A histidine at the start of the conserved His-Pro-Asp motif marks the site in question, on the J domain of the chaperone protein DnaJ from Hyphomonas neptunium. The binder is an antibody Fv. Because structures and outcomes alike are computed rather than measured, every effect on binding is a prediction.

Target sequence: DYYEVLGVERGVDEKALKSAYRKLAMKYHPDQNAGDTAAEDKFKEVGEAYAILSDPQKRAAYDRYG

Starting design: VH: QVQLQQSGAELVRAGSSVKMSCKASGYTFTDGVMNWVKQRPGQGLEWIGYIDPANDVTSYNEKFKGKTTLTVDRSSSTAYMQLRSLTSEDAAVYFCARTFFVVTDDEARQEVSWGQGTTLTVSS VL: DIQMTQTTSSLSASLGDRVTISCRASQDVIGVLNWYQQKPDGTVKLLIYYADLLASGVPSRFSGSGSGTDYSLTISNLEHEDIATYFCQQMNELPTTFGGGTKLEIK

Computed backbone of the complex, before any changes:
């Protein structure tokens, strides 16, 4: 679940969503986690979640079809 | 105050190798990675790779694998970049740049500090 | 690799002007984008990170915006010290890549 990946509630507003994404993306960035494959996977997972939830049309589709 | 002091300009013959340095001060050297960036006139900036001083893990741009070796000396807080088999295409200004993310419960921000650059000239 | 394009290679403006420098990525970089200033003496500093966050010590007349593949740096109330070349950089995937730069001159 993308909301769980970002650690936010389903009703989260755009500002809070962006803030949550940025914090996690910085935490798992390869510049801070060199050679850590688990962190690399998490960075990609966090990015995928935000790419979907930050676009209103993609978010609406995700909320409807899961 | 973070400072990255790079070694002086180099004039080196084609076919040989050069090793340049980047001495860090003003922060804990193992906090963040040290990047290296190439700047040729008219070609902009190219990322060469980085090294994590905490564990010596490196990541290289594929374009520069085989050309470059990144190392650190933790005791002197100095990062090094070696370029081998020099050609005229290697003539450029080379920068070191430290990137670091501060992530706490209440804060998330990025720090980036650049060295002054080292000019490499390659002679025939 | 993600290509970063700054289509305007140079621009000229007057003191006090407001200018906008554009940067386009070949694919979505989801806001993981920095802006740098390179002064004529070659020194480089971070202006903006994560597309719109102002780096420490940078004047508020600098601002960033954009999402997806399209990003912009805006400089308001141009001062003589803003003569520089400006680069964008995506940090969403390795290899991290830079735009070709936009040189700002002041009349």
């Amino acid at each position: 679940d993308y909301y769980e990946v970002l650690g936010v509630e389903r009703g989260v507003d755009e500002k809070a969503l962006k803030s949550a994404y940025r914090k996690l993306a910085m935490k798992y960035h390869p510049d801070q986690n060199a050679g850590d494959t688990a962190a690399e996977d998490k960075f990609k997972e966090v990015g995928e979640a935000y790419a979907i939830l930050s676009d209103p049309q993609k978010r609406a589709a995700y909320d409807r079809y899961g | 105050q973070v400072q990255l002091q790079q070694s002086g300009a180099e004039l080196v013959r084609a076919g040989s190798s050069v090793k340049m340095s980047c001495k860090a001060s003003g922060y804990t050297f193992t906090d963040g990675v040290m990047n290296w960036v190439k700047q040729r006139p008219g070609q902009g900036l190219e990322w060469i790779g980085y090294i994590d001083p905490a564990n010596d893990v490196t990541s290289y741009n594929e374009k520069f694998k085989g050309k470059t070796t990144l190392t650190v000396d933790r005791s002197s807080s100095t990062a090094y970049m070696q370029l081998r088999s020099l050609t005229s295409e290697d003539a450029a200004v080379y920068f070191c740049a430290r990137t670091f993310f501060v992530v706490t419960d209440d804060e998330a921000r990025q720090e980036v500090s650049w060295g002054q650059g080292t000019t490499l000239t390659v002679s025939s | 690799d993600i290509q970063m394009t700054q289509t305007t290679s140079s621009l000229s403006a007057s003191l006090g002007d407001r200018v906008t420098i554009s940067c386009r990525a070949s694919q979505d970089v989801i806001g993981v984008l920095n802006w740098y200033q390179q002064k004529p003496d070659g020194t480089v500093k971070l202006l903006i990170y994560y597309a719109d966050l102002l780096a420490s010590g940078v004047p508020s007349r600098f601002s960033g915006s954009g999402s997806g593949t399209d990003y912009s740096l805006t400089i308001s109330n141009l001062e003589h010290e803003d003569i520089a070349t400006y680069f964008c950089q995506q940090m969403n995937e390795l290899p991290t890549t830079f735009g070709g730069g936009t040189k700002l001159e002041i009349k």

Binder residues carry the prefix HC (heavy chain) or LC (light chain), and unprefixed residues belong to the target. Numbering is sequential along each chain. Initially the HC loops cover the motif, His29 to Asp31, and the nearby Lys23, Met26 and Lys27, while the LC lies against the helical stretch from Lys18 to Met26. Each trial is made on, and compared with, the working design, meaning the best so far.

Trial 1 combines two changes in CDR-L3, LC asparagine 92 to phenylalanine and LC leucine 94 to arginine. The original residues only graze Phe43 and Pro30, respectively. Under this pair, affinity for the target is predicted to go up. LC Phe92 packs against Phe43 and LC Arg94 forms a salt bridge with Glu40, while LC Ile30 gains contact with Tyr50 and LC Met91 stops packing on His29. Either nonpolar burial or charge pairing could account for the gain. Both changes enter the working design.

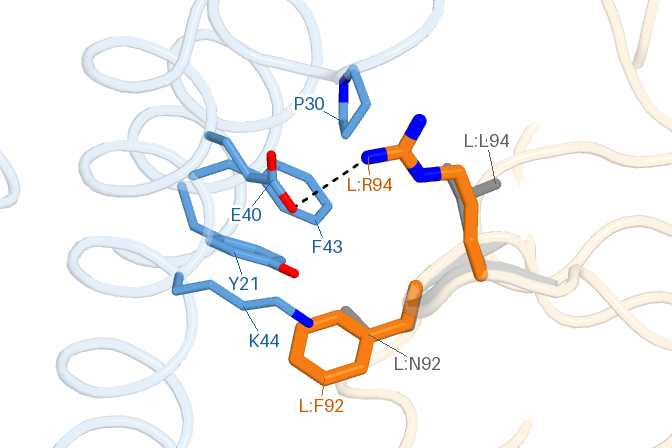
LC asparagine 92 to phenylalanine and LC leucine 94 to arginine near Pro30, Glu40 and Phe43, with old side chains gray, new ones orange and target residues blue. These views use one predicted model apiece and draw its polar contacts as dashes; a bond that most other predictions lack is treated as absent in the text.

Trial 2 changes HC phenylalanine 101 to threonine in CDR-H3. The ring touches Met26, His29 and Gln32, and the backbone hydrogen-bonds to Gln32. In the threonine variant, interaction with the target is expected to be favoured. HC Thr101 keeps these contacts except the one with His29, and HC Phe100 leaves Gln32. Lost contacts do not explain an improvement, but a smaller side chain may fit more easily beside the motif. The change is carried forward.

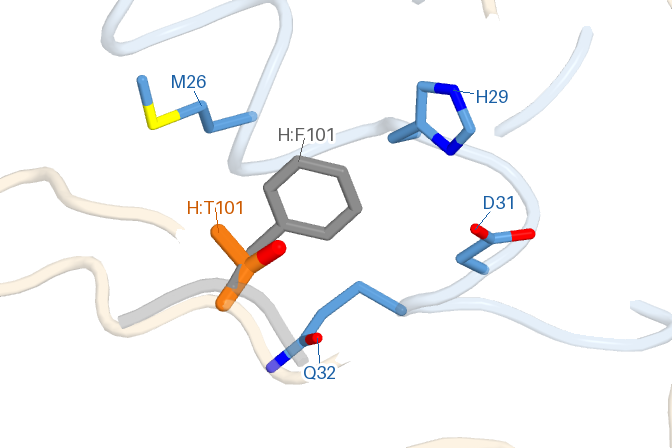
HC phenylalanine 101 to threonine, with Met26, His29, Asp31 and Gln32.

Trial 3 replaces the same residue, now resting on Met26 and Gln32, by changing HC threonine 101 to arginine. The predicted effect on binding is negative. Arginine adds a hydrogen bond to His29 and a salt bridge with Asp31, but no longer packs on Gln32. Its bulk and the cost of desolvating its charge may outweigh the new bonds, so threonine stays.

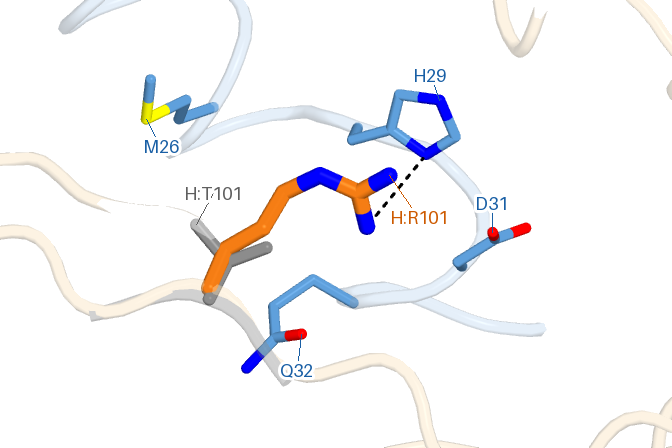
HC threonine 101 to arginine, with Met26, His29, Asp31 and Gln32.

Trial 4 changes LC tyrosine 50 to aspartate in CDR-L2. The tyrosine lies across Arg22, Ala25 and Met26, with a backbone hydrogen bond to Arg22. Under this change, predicted affinity falls steeply. Aspartate gains a salt bridge with Arg22 but misses Ala25, and HC Val103 loses Lys23. A small charged group probably substitutes poorly for a ring on this largely nonpolar patch. Tyrosine is retained.

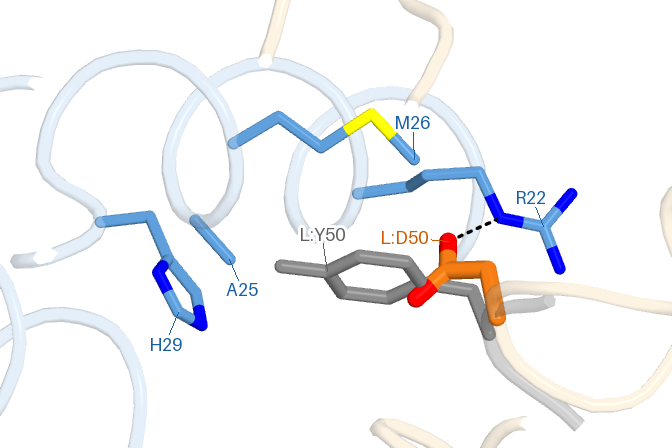
LC tyrosine 50 to aspartate, with Arg22, Ala25 and Met26.

Trial 5 changes LC phenylalanine 92, which packs on Phe43, to leucine. In this variant, the modelled interaction is essentially unaffected. Leucine also reaches Phe43, while LC Ile30 gains Ala51 and loses its backbone hydrogen bond to Tyr21. A nonpolar side chain seems sufficient here, aromatic or not. The working design keeps phenylalanine.

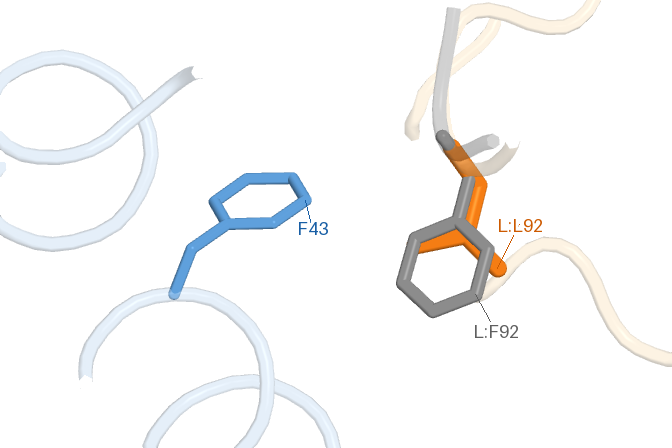
LC phenylalanine 92 to leucine, beside Phe43.

Trial 6 pairs HC valine 33 to lysine with HC threonine 104 to leucine. The valine, in CDR-H1, touches Asp31, and the threonine, in CDR-H3, hydrogen-bonds to Lys23 through its backbone. The computed effect on binding is neutral. HC Lys33 bonds to the backbone of Asp31, and HC Leu104 preserves the link to Lys23. However, HC Tyr50 loses its bond to Pro30, and both it and HC Asp52 leave Ala34. Gains and losses may cancel, and neither change is kept.

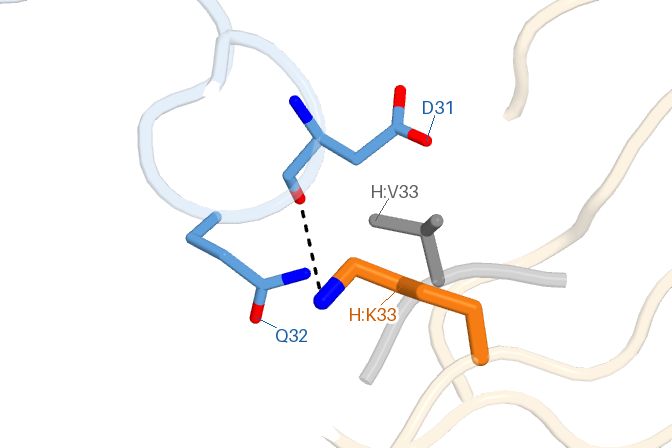
HC valine 33 to lysine, with Asp31 and Gln32.

Trial 7 combines LC tyrosine 50 to asparagine with LC aspartate 52 to asparagine. The tyrosine covers Arg22, Ala25 and Met26, and the aspartate forms salt bridges with Lys18 and Arg22. Under these changes, affinity is predicted to drop sharply. The binder can no longer be placed reliably on the target, so new contacts cannot be described. Removing the ring and the neighbouring charge together plausibly undermines the hold on this helix. The pair is discarded.

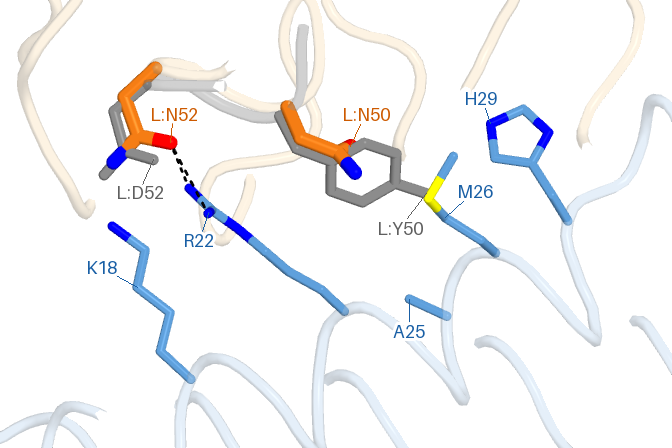
LC tyrosine 50 to asparagine and LC aspartate 52 to asparagine, with Lys18, Arg22, Ala25 and Met26.

Trial 8 changes LC leucine 53, a CDR-L2 residue resting against Arg22, to proline. With proline, interaction with the target is expected to be about the same. Proline still touches Arg22, although LC Tyr50 loses its backbone bond to that residue and its contact with Ala25. Those particular contacts appear dispensable while the ring remains. Leucine stays.

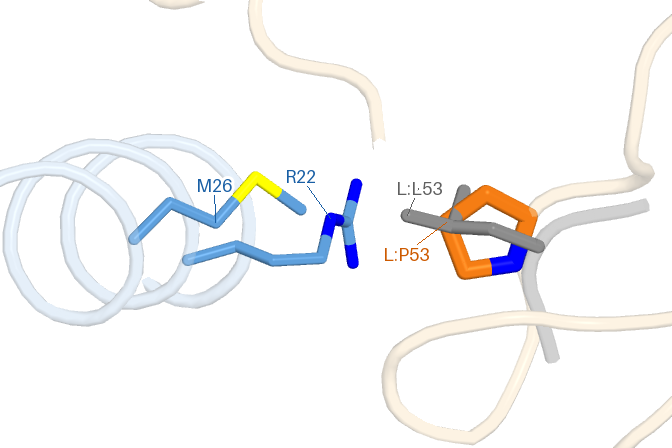
LC leucine 53 to proline, with Arg22 and Met26.

Trial 9 changes LC tyrosine 50 to arginine, replacing the ring that spans Arg22, Ala25 and Met26. The predicted effect on binding is strongly negative, and no dependable arrangement of the complex emerges. Repulsion from Lys18 and Arg22 may compound the loss of the ring, although the aspartate result suggests that the opposite charge is no remedy. The change is dropped.

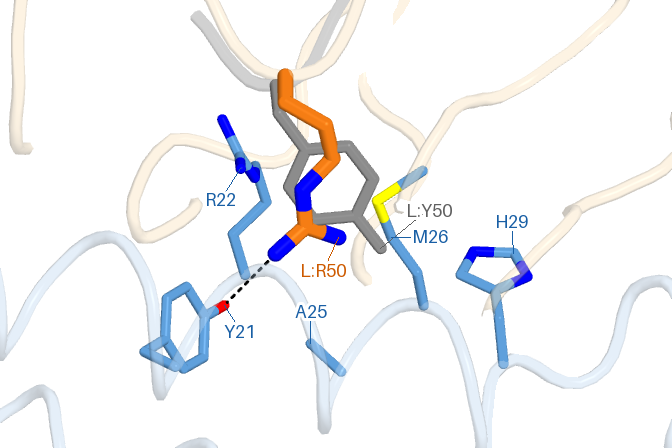
LC tyrosine 50 to arginine, with Arg22, Ala25 and Met26.

Trial 10 changes LC glycine 31 to isoleucine in CDR-L1. The glycine has no stable contact with the target. Under this change, modelled affinity goes up. LC Ile31 packs against Lys18, Tyr21, Arg22 and Tyr50. It probably fills a vacant space bounded by the two tyrosine rings and the aliphatic stems of the basic residues. It joins the working design.

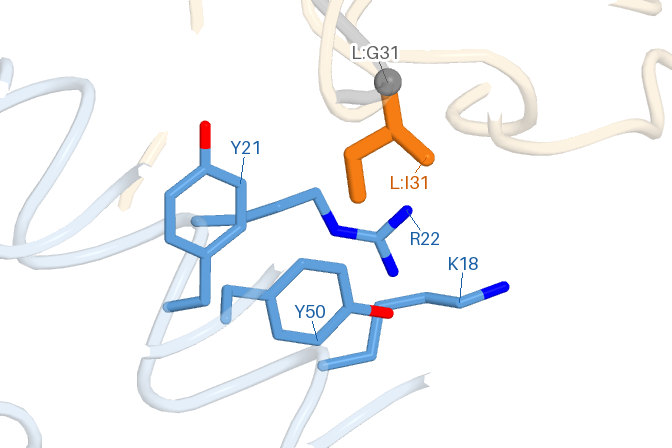
LC glycine 31 to isoleucine, with Lys18, Tyr21, Arg22 and Tyr50.

Trial 11 changes the adjacent LC isoleucine 30 to valine. The isoleucine touches Tyr21, Gly47 and Tyr50, and its backbone bonds to Tyr21. In the valine variant, the interaction is predicted to be largely unaffected. All these contacts persist, suggesting that the extra carbon of isoleucine adds little. The working design is unchanged.

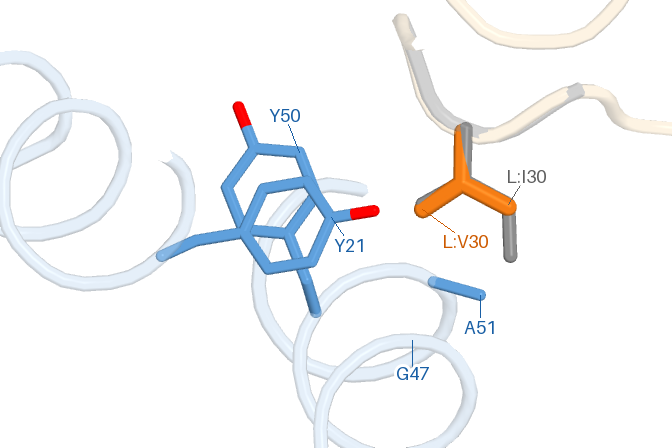
LC isoleucine 30 to valine, with Tyr21, Gly47 and Tyr50.

Trial 12 changes HC tyrosine 50 to phenylalanine in CDR-H2. The tyrosine packs on Ala34 and hydrogen-bonds to the backbone of Pro30. The expected effect on binding is neutral. The ring stays on Ala34, while the hydrogen bond disappears with the hydroxyl. That bond may be worth little more than the bonds to water it replaces. Tyrosine remains.

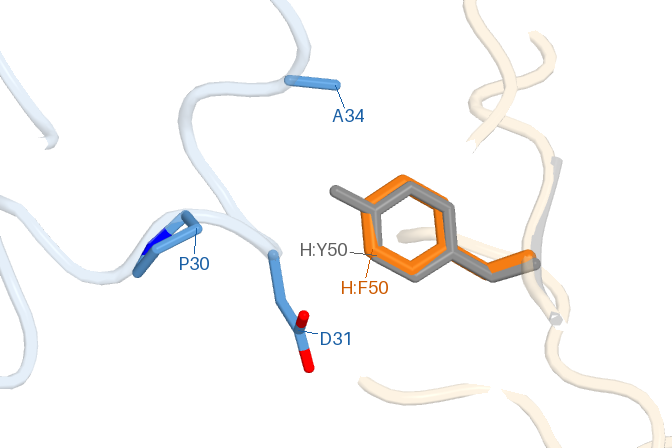
HC tyrosine 50 to phenylalanine, with Pro30, Asp31 and Ala34.

Trial 13 changes HC aspartate 105 to isoleucine in CDR-H3, where the backbone hydrogen-bonds to Lys23. Under this change, predicted affinity holds steady. The bond survives, presumably because it does not involve the binder's side chain. Isoleucine is not adopted.

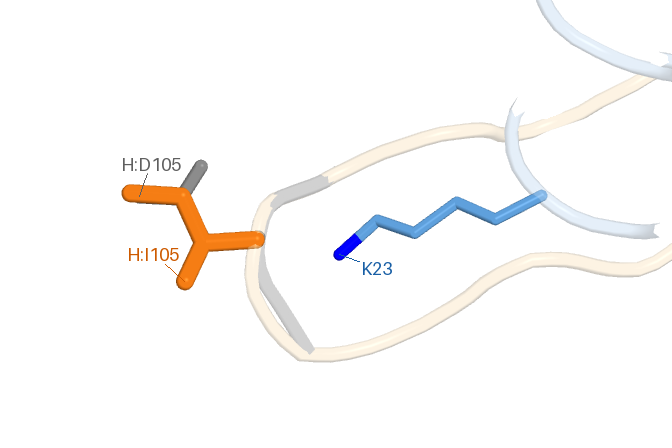
HC aspartate 105 to isoleucine, beside Lys23.

Trial 14 changes HC aspartate 105 to asparagine, at the same backbone link to Lys23. In this variant, the computed interaction is again unaffected. The link persists, and together the two substitutions suggest that the negative charge contributes little despite the nearby lysine. Aspartate stays.

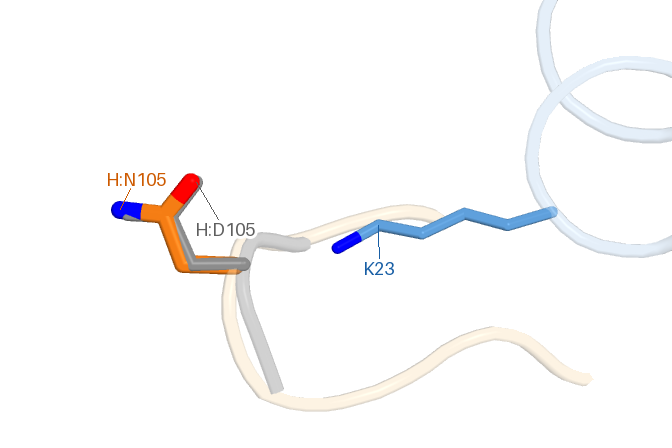
HC aspartate 105 to asparagine, beside Lys23.

Trial 15 changes LC tyrosine 50, on Arg22, Ala25 and Met26, to leucine. The modelled effect on binding is negative. Leucine keeps Arg22 and Met26 but not Ala25. Elsewhere, HC Thr99 gains a hydrogen bond to Asp31, but LC Tyr49 leaves Met26, HC Val103 leaves Lys27, and HC Thr104 loses its bond to Lys23. Nonpolar character alone seems insufficient, perhaps because the broad ring also helps seat its neighbours. Tyrosine is kept.

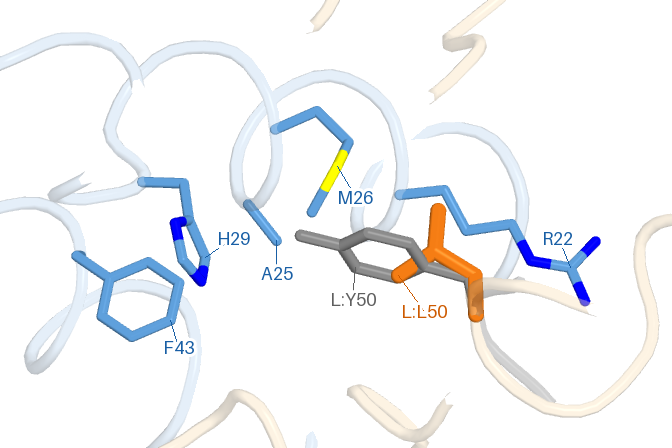
LC tyrosine 50 to leucine, with Arg22, Ala25 and Met26.

Trial 16 changes LC tyrosine 50 to asparagine on its own, removing the ring from Arg22, Ala25 and Met26. Under this change, affinity is predicted to go down. Asparagine keeps the backbone bond to Arg22 but packs only on Met26, and LC Ile31 loses Tyr50. Reduced coverage of the helix is the likely cause. The decline is milder than in trial 7, hinting that LC Asp52 matters, although the working design has since acquired LC Ile31. The change is not kept.

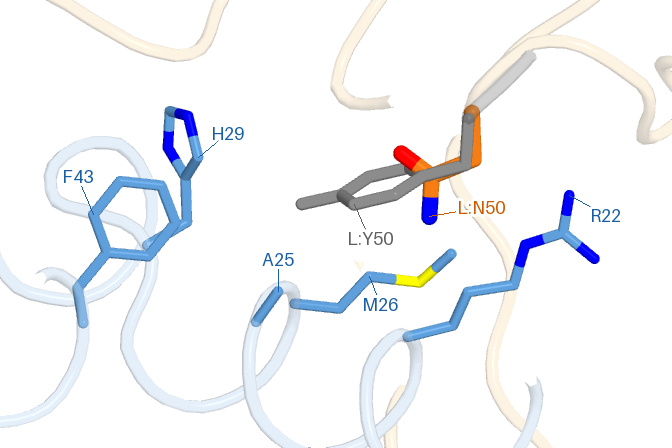
LC tyrosine 50 to asparagine, with Arg22, Ala25 and Met26.

The best design overall is that of trial 10, carrying HC Thr101, LC Ile31, LC Phe92 and LC Arg94. It is predicted to bind far better than the starting design, with a confidently modelled interface. The salt bridge from LC Arg94 to Glu40 is not evident in this final model, so its contribution remains uncertain.

Final design: VH: QVQLQQSGAELVRAGSSVKMSCKASGYTFTDGVMNWVKQRPGQGLEWIGYIDPANDVTSYNEKFKGKTTLTVDRSSSTAYMQLRSLTSEDAAVYFCARTFTVVTDDEARQEVSWGQGTTLTVSS VL: DIQMTQTTSSLSASLGDRVTISCRASQDVIIVLNWYQQKPDGTVKLLIYYADLLASGVPSRFSGSGSGTDYSLTISNLEHEDIATYFCQQMFERPTTFGGGTKLEIK

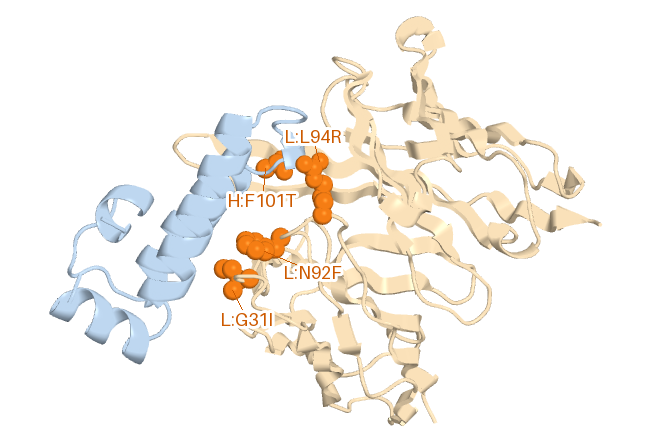
The final complex, with the target pale blue, the binder pale orange and side chains that differ from the start as orange spheres.

The predictions favour a binder that covers the helical face from Lys18 to Met26 with well-fitted, mostly nonpolar side chains. Tyrosine at LC 50, over Arg22, Ala25 and Met26, outperforms every replacement tried, and an acidic LC 52 probably supports it by pairing with Lys18 and Arg22. LC 31 benefits from a branched hydrophobic residue between Tyr21, Arg22 and Tyr50. Isoleucine or valine serves at LC 30, and phenylalanine or leucine at LC 92 against Phe43. Beside the motif, HC 101 does best with the compact threonine, whereas HC 105 reaches Lys23 through its backbone and tolerates varied side chains. The predictions argue against bulky residues at HC 101, against losing the LC 50 ring, especially to a charged residue, and against giving up close packing merely to gain a salt bridge.